Mutational analysis of a nanobody against a DUF2442 domain-containing protein

The starting design is a 118-residue nanobody that sits across several strands and loops of its target, a DUF2442 domain-containing protein from Gammaproteobacteria. All structures and binding outcomes described here are computed, not measured.

Target sequence: MIKIIRIEPLEGKLLRLYFSDASHGDYDLQPLIARHTELVQPLTDDNYFKRCYLELGALCWPNGLELSPANIHRKLAERQLLRYEEKVA

Starting design: EVQLVESGGGVVQPGRSLRLSCAASGFSISDYTMHWVRQAPGKGLEWIGNIRPSGYTRYNPSLKSLVTISRDDSTNTLYLQMNSLRAEDTAIYYCARRSLYNEKPDYWGKGTLVTVSS

The two are predicted to dock like this:
């Protein structure tokens, strides 16, 4: 089961997400925000955007927005945006 | 700066209810996922449940019918309501704060002892 294990906020609406398979990728939230739905509208504020958190490996915001880690991982893989880190002991 | 202080523990008879408190300072309790965890004598840690910034709660399935987690944002206090207590509920009960950007606890309380004894 693919899960997000760590979030690293970058510039703009970009989040570096680290996955349970030792991959990571930079996920751009701007396309989701551009849908202008009620749940994503608060993400236009940078302070609120950075209040994201993990719950059972899913990417969440305080208003109840929850994004599937497997879905994000697949989208990054399809765009060749995943990097796999070599394990360091 | 960040502190979590549990209270409300003590000796209680089987079948009774007990409400534990966790007073938080140095941060707003509504900004973090907060957990209750317990450790029975000689056992490992057992997760009880959590409450998210959204207010949504999640529970250990084996305890779901016996416990309720709530918080009071105005007093910055987390609560654990436990019902129908049994001897097996004897444990040290801890509250913990989960880091935002990973799911690891970053601060723990000192714990409060609950002893269920007839």
């Amino acid at each position: 089961m693919i899960k997000i294990i760590r979030i690293e906020p970058l510039e703009g609406k970009l989040l570096r997400l680290y996955f349970s398979d030792a991959s990571h990728g930079d996920y751009d939230l701007q396309p989701l925000i551009a849908r202008h739905t009620e749940l994503v509208q608060p993400l236009t504020d940078d302070n609120y955007f950075k209040r994201c958190y993990l719950e059972l490996g899913a990417l969440c915001w305080p208003n109840g927005l929850e994004l599937s880690p497997a879905n994000i991982h697949r989208k990054l893989a399809e765009r060749q945006l995943l990097r796999y880190e070599e394990k360091v002991a | 700066e960040v502190q979590l202080v549990e209270s409300g523990g003590g000796v209680v008879q089987p079948g009774r209810s007990l409400r534990l408190s966790c007073a938080a300072s140095g941060f707003s309790i509504s900004d973090y996922t907060m957990h209750w965890v317990r450790q029975a004598p000689g056992k490992g840690l057992e997760w009880i449940g959590n409450i998210r910034p959204s207010g949504y709660t999640r529970y250990n399935p084996s305890l779901k019918s016996l416990v309720t987690i709530s918080r009071d944002d105005s007093t910055n206090t987390l609560y654990l309501q436990m019902n129908s207590l049994r001897a097996e509920d004897t444990a040290i009960y801890y509250c913990a704060r989960r880091s935002l950007y990973n799911e690891k606890p970053d601060y723990w309380g000192k714990g409060t002892l609950v002893t269920v004894s007839s």

Numbering is sequential along each chain, without an antibody scheme. The interface centres on the target's Y53–L56 segment, where binder residues N50, R52, R58 and R98 surround the target's acidic E55. In CDR3, L100 rests on target Y53, Y101 lies against target I7, P9 and C52, and E103 hydrogen-bonds to the backbone of target L56 and G57. CDR1 contributes a salt bridge from D31 to target R51.

1. Per the model, binding after the CDR3 mutation Y101W falls far below that of the starting design. Besides its ring contacts, the tyrosine hydrogen-bonds to the backbone of target K50. Tryptophan is larger and lacks the hydroxyl, so it may fit poorly, although the variant cannot be placed reliably on the target.

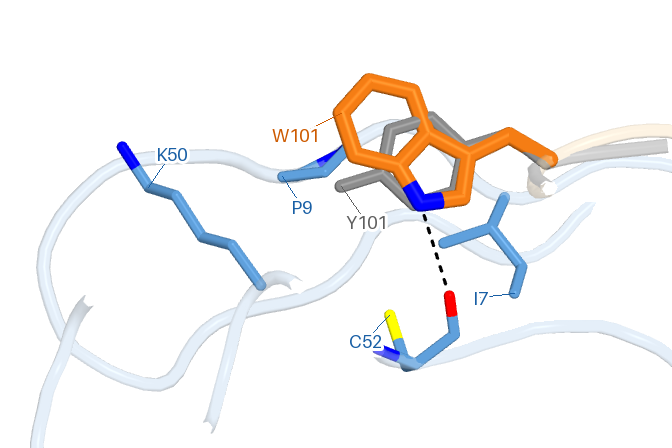
Y101W, with the old side chain gray, the new one orange, and target I7, P9, K50 and C52 blue. Throughout, dashed lines are the polar contacts of just the one model drawn; the text counts only contacts that most of the models share.

2. The binder with R52W in CDR2 should bind about as avidly as the running best. Tryptophan keeps contact with target Y53 and E55 and reaches L56, but gives up the salt bridge to target E66. Binder N50 and R98 also lose their bonds to E55, and L100 leaves Y53. New hydrophobic contact may offset these losses, and the mutation is not kept.

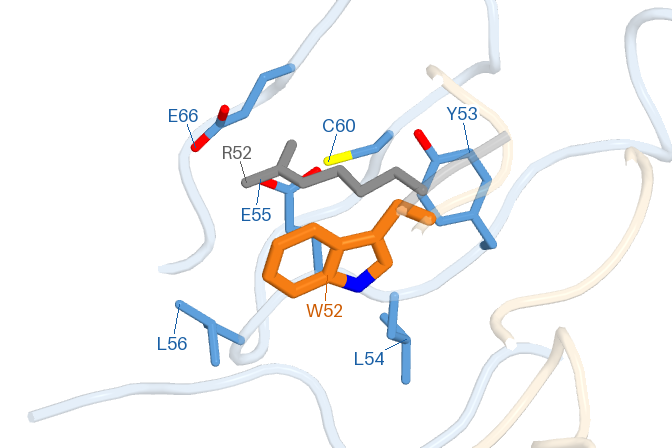
R52W beside target Y53, E55, L56 and E66.

3. According to the prediction, the R52A/L100V variant binds far worse than the running best. Both original side chains lie against target Y53, and shortening them plausibly uncovers its ring. No dependable binding mode emerges, and neither mutation can be blamed alone.

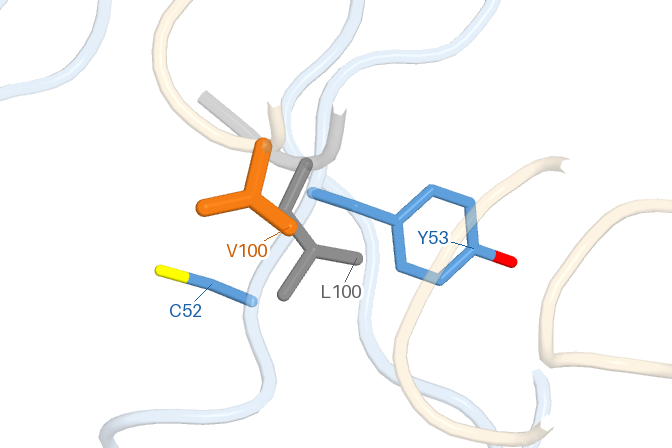
L100V beside target C52 and Y53.

4. R52I with L100Y greatly reduces predicted affinity. Isoleucine cannot replace the arginine's salt bridge to target E66, and a rigid tyrosine may not fit where leucine meets target Y53. Both ideas are tentative because the variant's placement is uncertain.

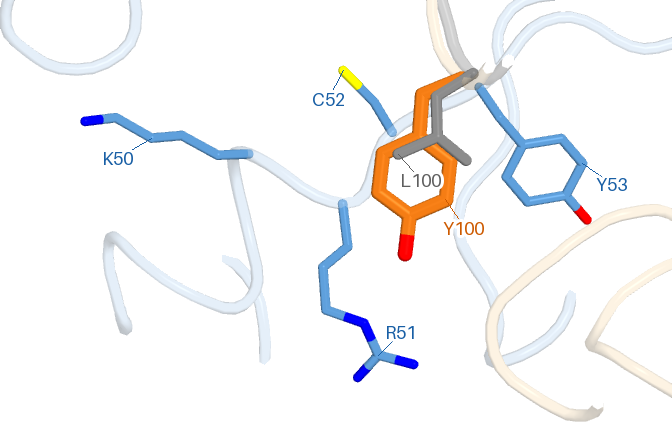
L100Y beside target K50, R51, C52 and Y53.

5. According to the prediction, R52K and Y101F make the binder much worse at holding the target. Charge and aromaticity survive, but the guanidinium that pairs with target E66 and the hydroxyl near target K50 do not. Exact hydrogen-bonding geometry may matter, though no trustworthy structure is available to show it.

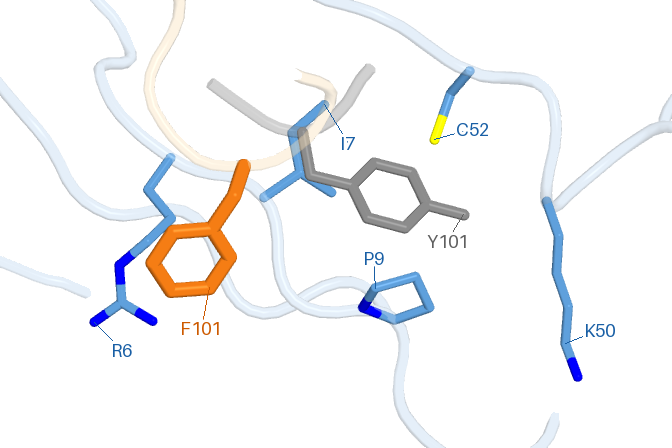
Y101F laid onto the earlier design's pose, with target I7, P9, K50 and C52.

6. The L100V/E103M variant shows sharply reduced binding in the model. Valine has less reach toward target Y53, and methionine lacks the carboxylate suited to the backbone of target L56 and G57. Either could contribute, as the new contacts are unresolved. The starting design remains the running best.

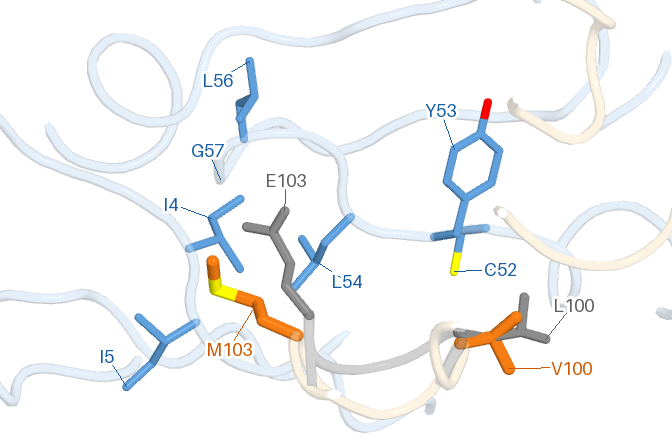
E103M and L100V laid onto the earlier design's pose, with target Y53, L54, L56 and G57.

7. Per the model, binding moves upward after T33S in CDR1 and L100Q in CDR3. Glutamine preserves the contact with target Y53 and the main-chain bond to L54, while adding hydrogen bonds to the backbone of target K50 and C52. Position 33 only grazes the target before and after, so the new amide is the likelier cause, though it is not tested alone. Both mutations are carried forward.

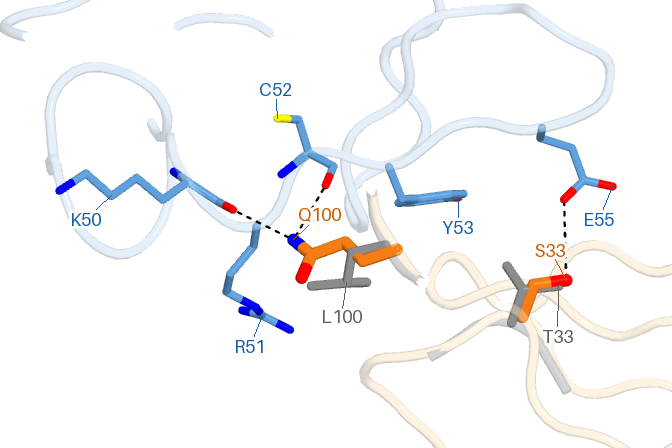
L100Q and T33S with target K50, C52, Y53 and E55.

8. The binder with Y101R and N102S should bind far less avidly than the new running best. Binder N102 only brushes target I5 and L54, whereas Y101 lies closely against the nonpolar I7 and P9. That patch probably suits a charged arginine poorly, but the variant finds no convincing position on the target.

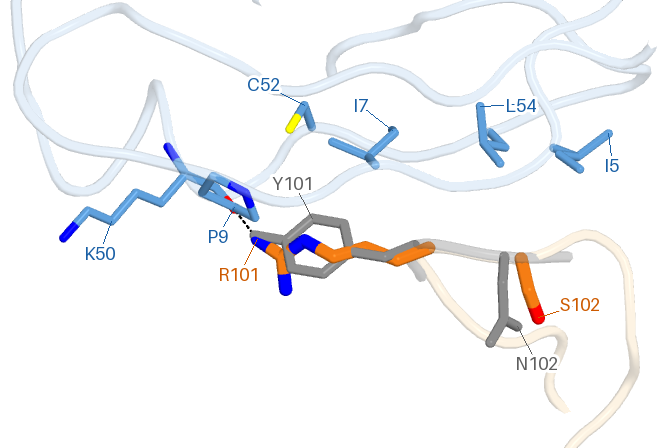
Y101R and N102S with target I5, I7, P9 and L54.

9. According to the prediction, the S33T/Y101F variant binds worse than the running best. Phenylalanine stays against target I7 and P9 but loses the K50 hydrogen bond and the C52 contact. The restored threonine bonds to target E55, while binder N50 releases E55 and R52 leaves target Y53. The missing hydroxyl is a plausible cause, though the two mutations cannot be separated.

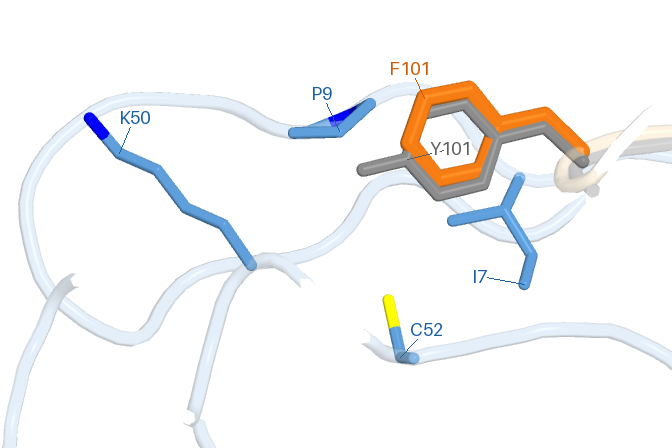
Y101F beside target I7, P9, K50 and C52.

10. Together, Y101V and E103L severely reduce computed affinity. They remove the ring beside target I7 and P9, along with polar groups that engage the target backbone at K50, L56 and G57. Hydrophobicity alone seems an inadequate substitute, although the resulting complex is too uncertain to interpret.

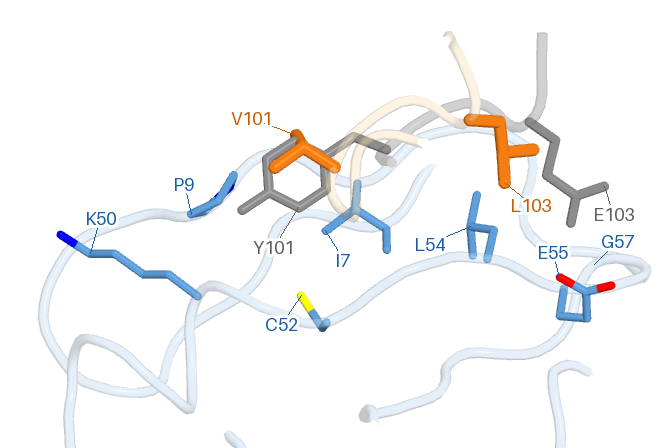
Y101V and E103L with target I7, P9, L54 and G57.

11. According to the prediction, R98N in CDR3 makes the binder better at holding the target. The salt bridge to target E55 disappears, asparagine makes no lasting contact, and binder Q100 loses its main-chain bond to target L54. The contacts therefore do not explain the gain, though removing a bulky charge may ease crowding or the cost of shedding water. R98N joins the running best.

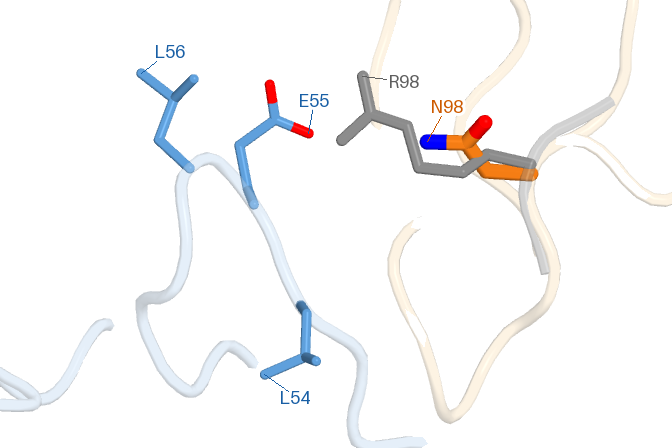
R98N beside target L54, E55 and L56.

12. The CDR2 variant N50R/P53M shows greatly reduced predicted binding. Arginine replaces a hydrogen bond to target E55 with a salt bridge, methionine keeps the proline's contacts with target Y53 and P62, and binder Q100 regains its bond to target L54. None of this accounts for the drop, which might reflect crowded arginines or lost proline rigidity.

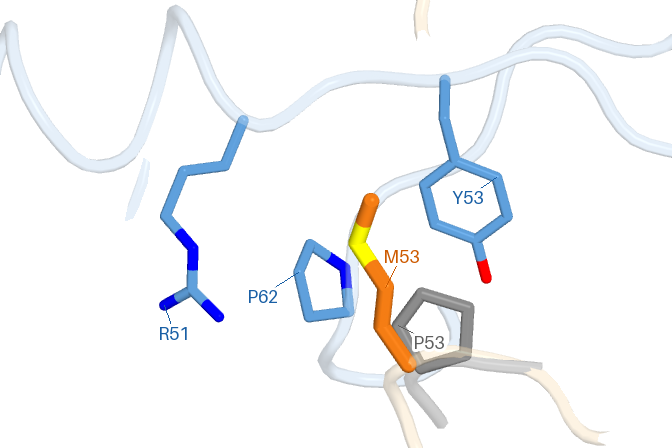
P53M beside target R51, Y53 and P62.

13. Per the model, binding after R52W and P53I moves downward from the running best. Tryptophan hydrogen-bonds to target E55 and meets L56, but the arginine's contacts with Y53 and E66 vanish. Isoleucine keeps the proline's partners, and binder S54 gains a backbone bond to target Y53. Binder R58 also loses its salt bridge to E55, so weaker charge pairing may outweigh the gains.

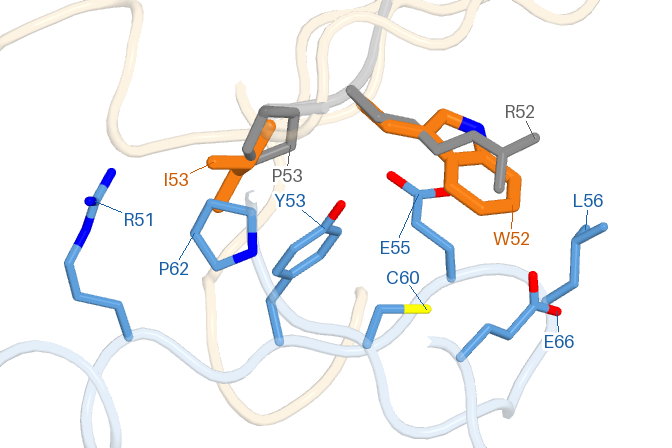
R52W and P53I with target Y53, E55, L56, P62 and E66.

14. The binder with S54L in CDR2 and E103R in CDR3 is expected to bind much less avidly than the running best. S54 only skirts target Y53, P62 and G64, while E103 bonds to the target's L56–G57 backbone despite the like charge of E55 nearby. Arginine's side chain cannot accept such hydrogen bonds, a possible explanation given that no reliable arrangement is found.

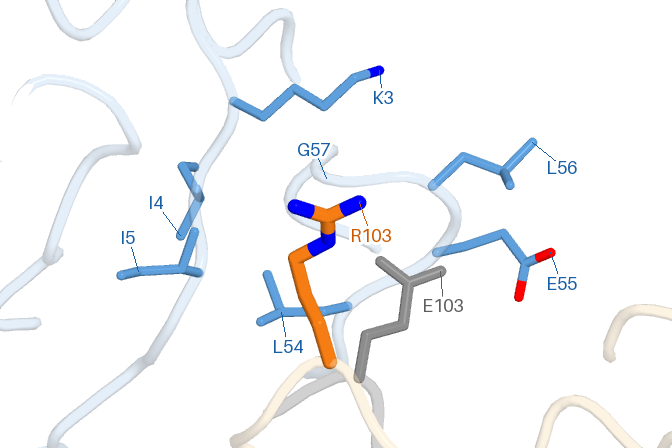
E103R beside target L54, E55, L56 and G57.

15. According to the prediction, the P53Y/S54D variant binds far worse than the running best. The compact proline against target Y53 and P62 becomes a large ring, with a new charge next to it. Either might disturb CDR2, but where this variant sits is unclear.

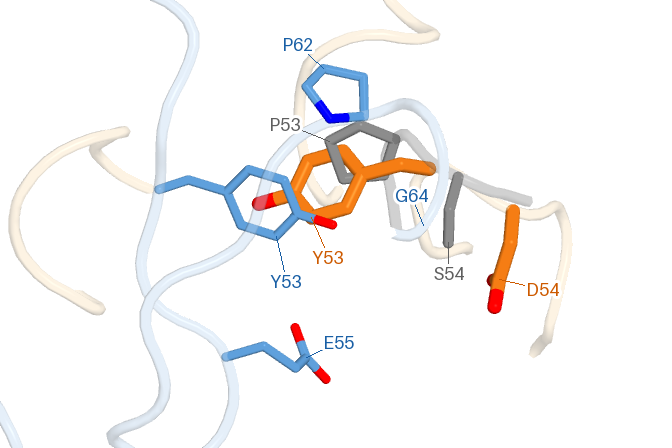
P53Y and S54D with target Y53, E55, P62 and G64.

16. D31S with N98Q enhances predicted affinity. Serine gives up the salt bridge to target R51 and has no stable partner, while glutamine, longer than asparagine, reaches the backbone of target L54. This uncharged hydrogen bond may supply the gain, but neither mutation is tested alone. Both are carried forward.

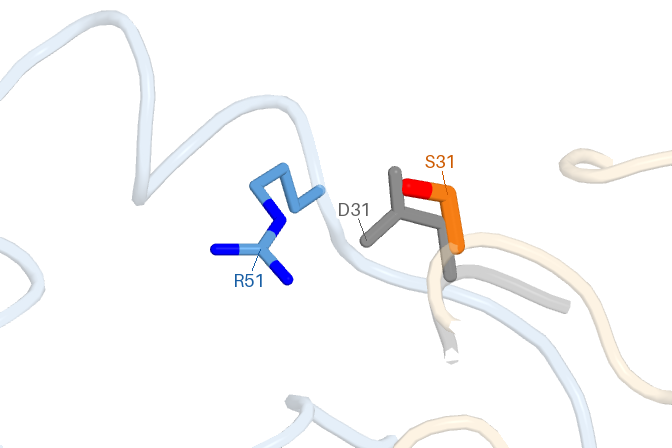
D31S beside target R51.

17. According to the prediction, P53L and R58W in CDR2 make the binder far worse at holding the target. Leucine keeps target Y53 but loses P62, and tryptophan retains neither the salt bridge to target E55 nor the L56 contact. Binder S33 and Q100 gain interactions while R52, S54 and Q98 lose some, suggesting that CDR2 loosens as the interface shifts.

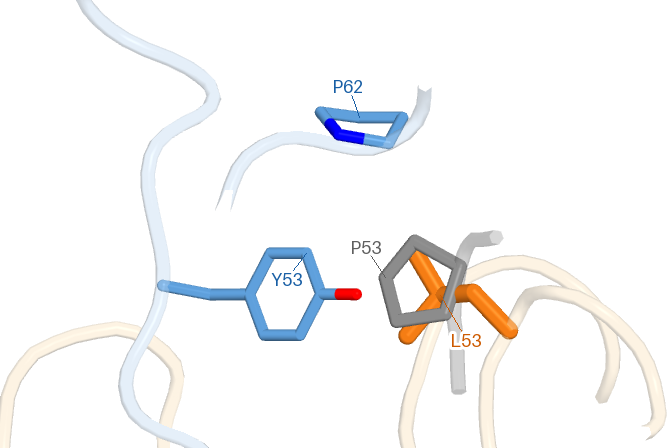
P53L beside target Y53 and P62.

18. The S54V/R58W variant shows much weaker modelled binding than the running best. Valine touches target G64 as well as P62, and tryptophan lies against target E55 and L56 without the salt bridge. Binder S33 and Q100 again gain interactions, while R52 leaves target Y53. The loss shared with trial 17 points to the R58 charge, without isolating it.

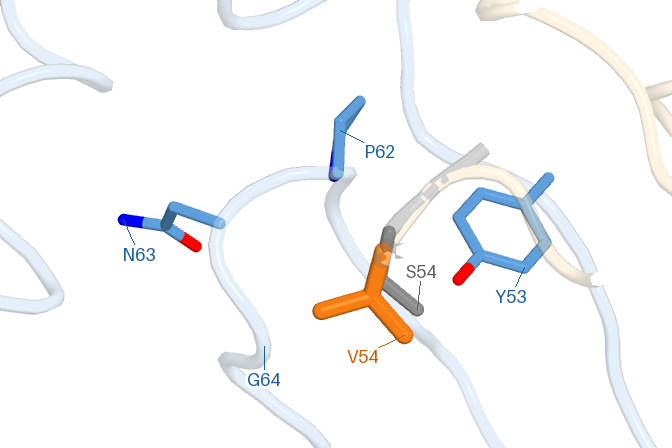
S54V beside target Y53, P62, N63 and G64.

The best design overall comes from trial 16 and differs from the start by D31S, T33S, R98Q and L100Q. It is predicted to bind far better than the starting design, and its interface is modelled with confidence.

Final design: EVQLVESGGGVVQPGRSLRLSCAASGFSISSYSMHWVRQAPGKGLEWIGNIRPSGYTRYNPSLKSLVTISRDDSTNTLYLQMNSLRAEDTAIYYCARQSQYNEKPDYWGKGTLVTVSS

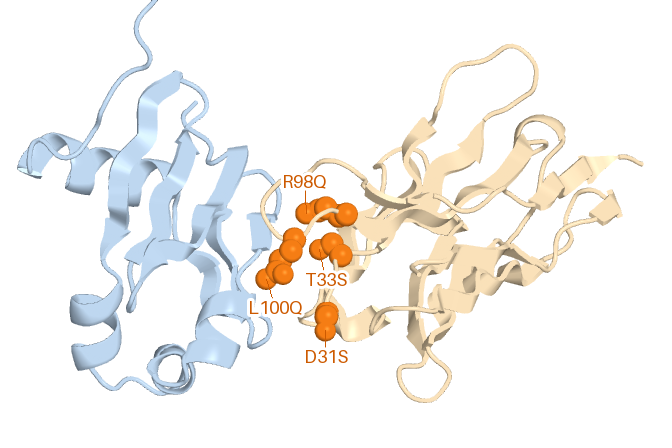
The final complex, with the target pale blue, the binder pale orange and side chains that differ from the start as orange spheres.

Against this target, the predictions favor a CDR3 whose side chains hydrogen-bond to exposed backbone: Q98 to target L54, Q100 to target K50 and C52, and E103 to target L56 and G57. They favor tyrosine at binder position 101, where it both covers target I7 and P9 and bonds to K50. In CDR2, they favor N50 and a positive R58 facing target E55, a compact P53 against target Y53 and P62, and a small serine at 54, although this evidence comes from paired mutations. Binder position 52 appears to need a large side chain across target Y53 and E55, either arginine or tryptophan.

Not every salt bridge is worth keeping, since the best design does without those from binder positions 31 and 98. The predictions argue against replacing Y101, removing the E103 carboxylate, exchanging R58 for tryptophan, or adding bulk at binder positions 53 and 54.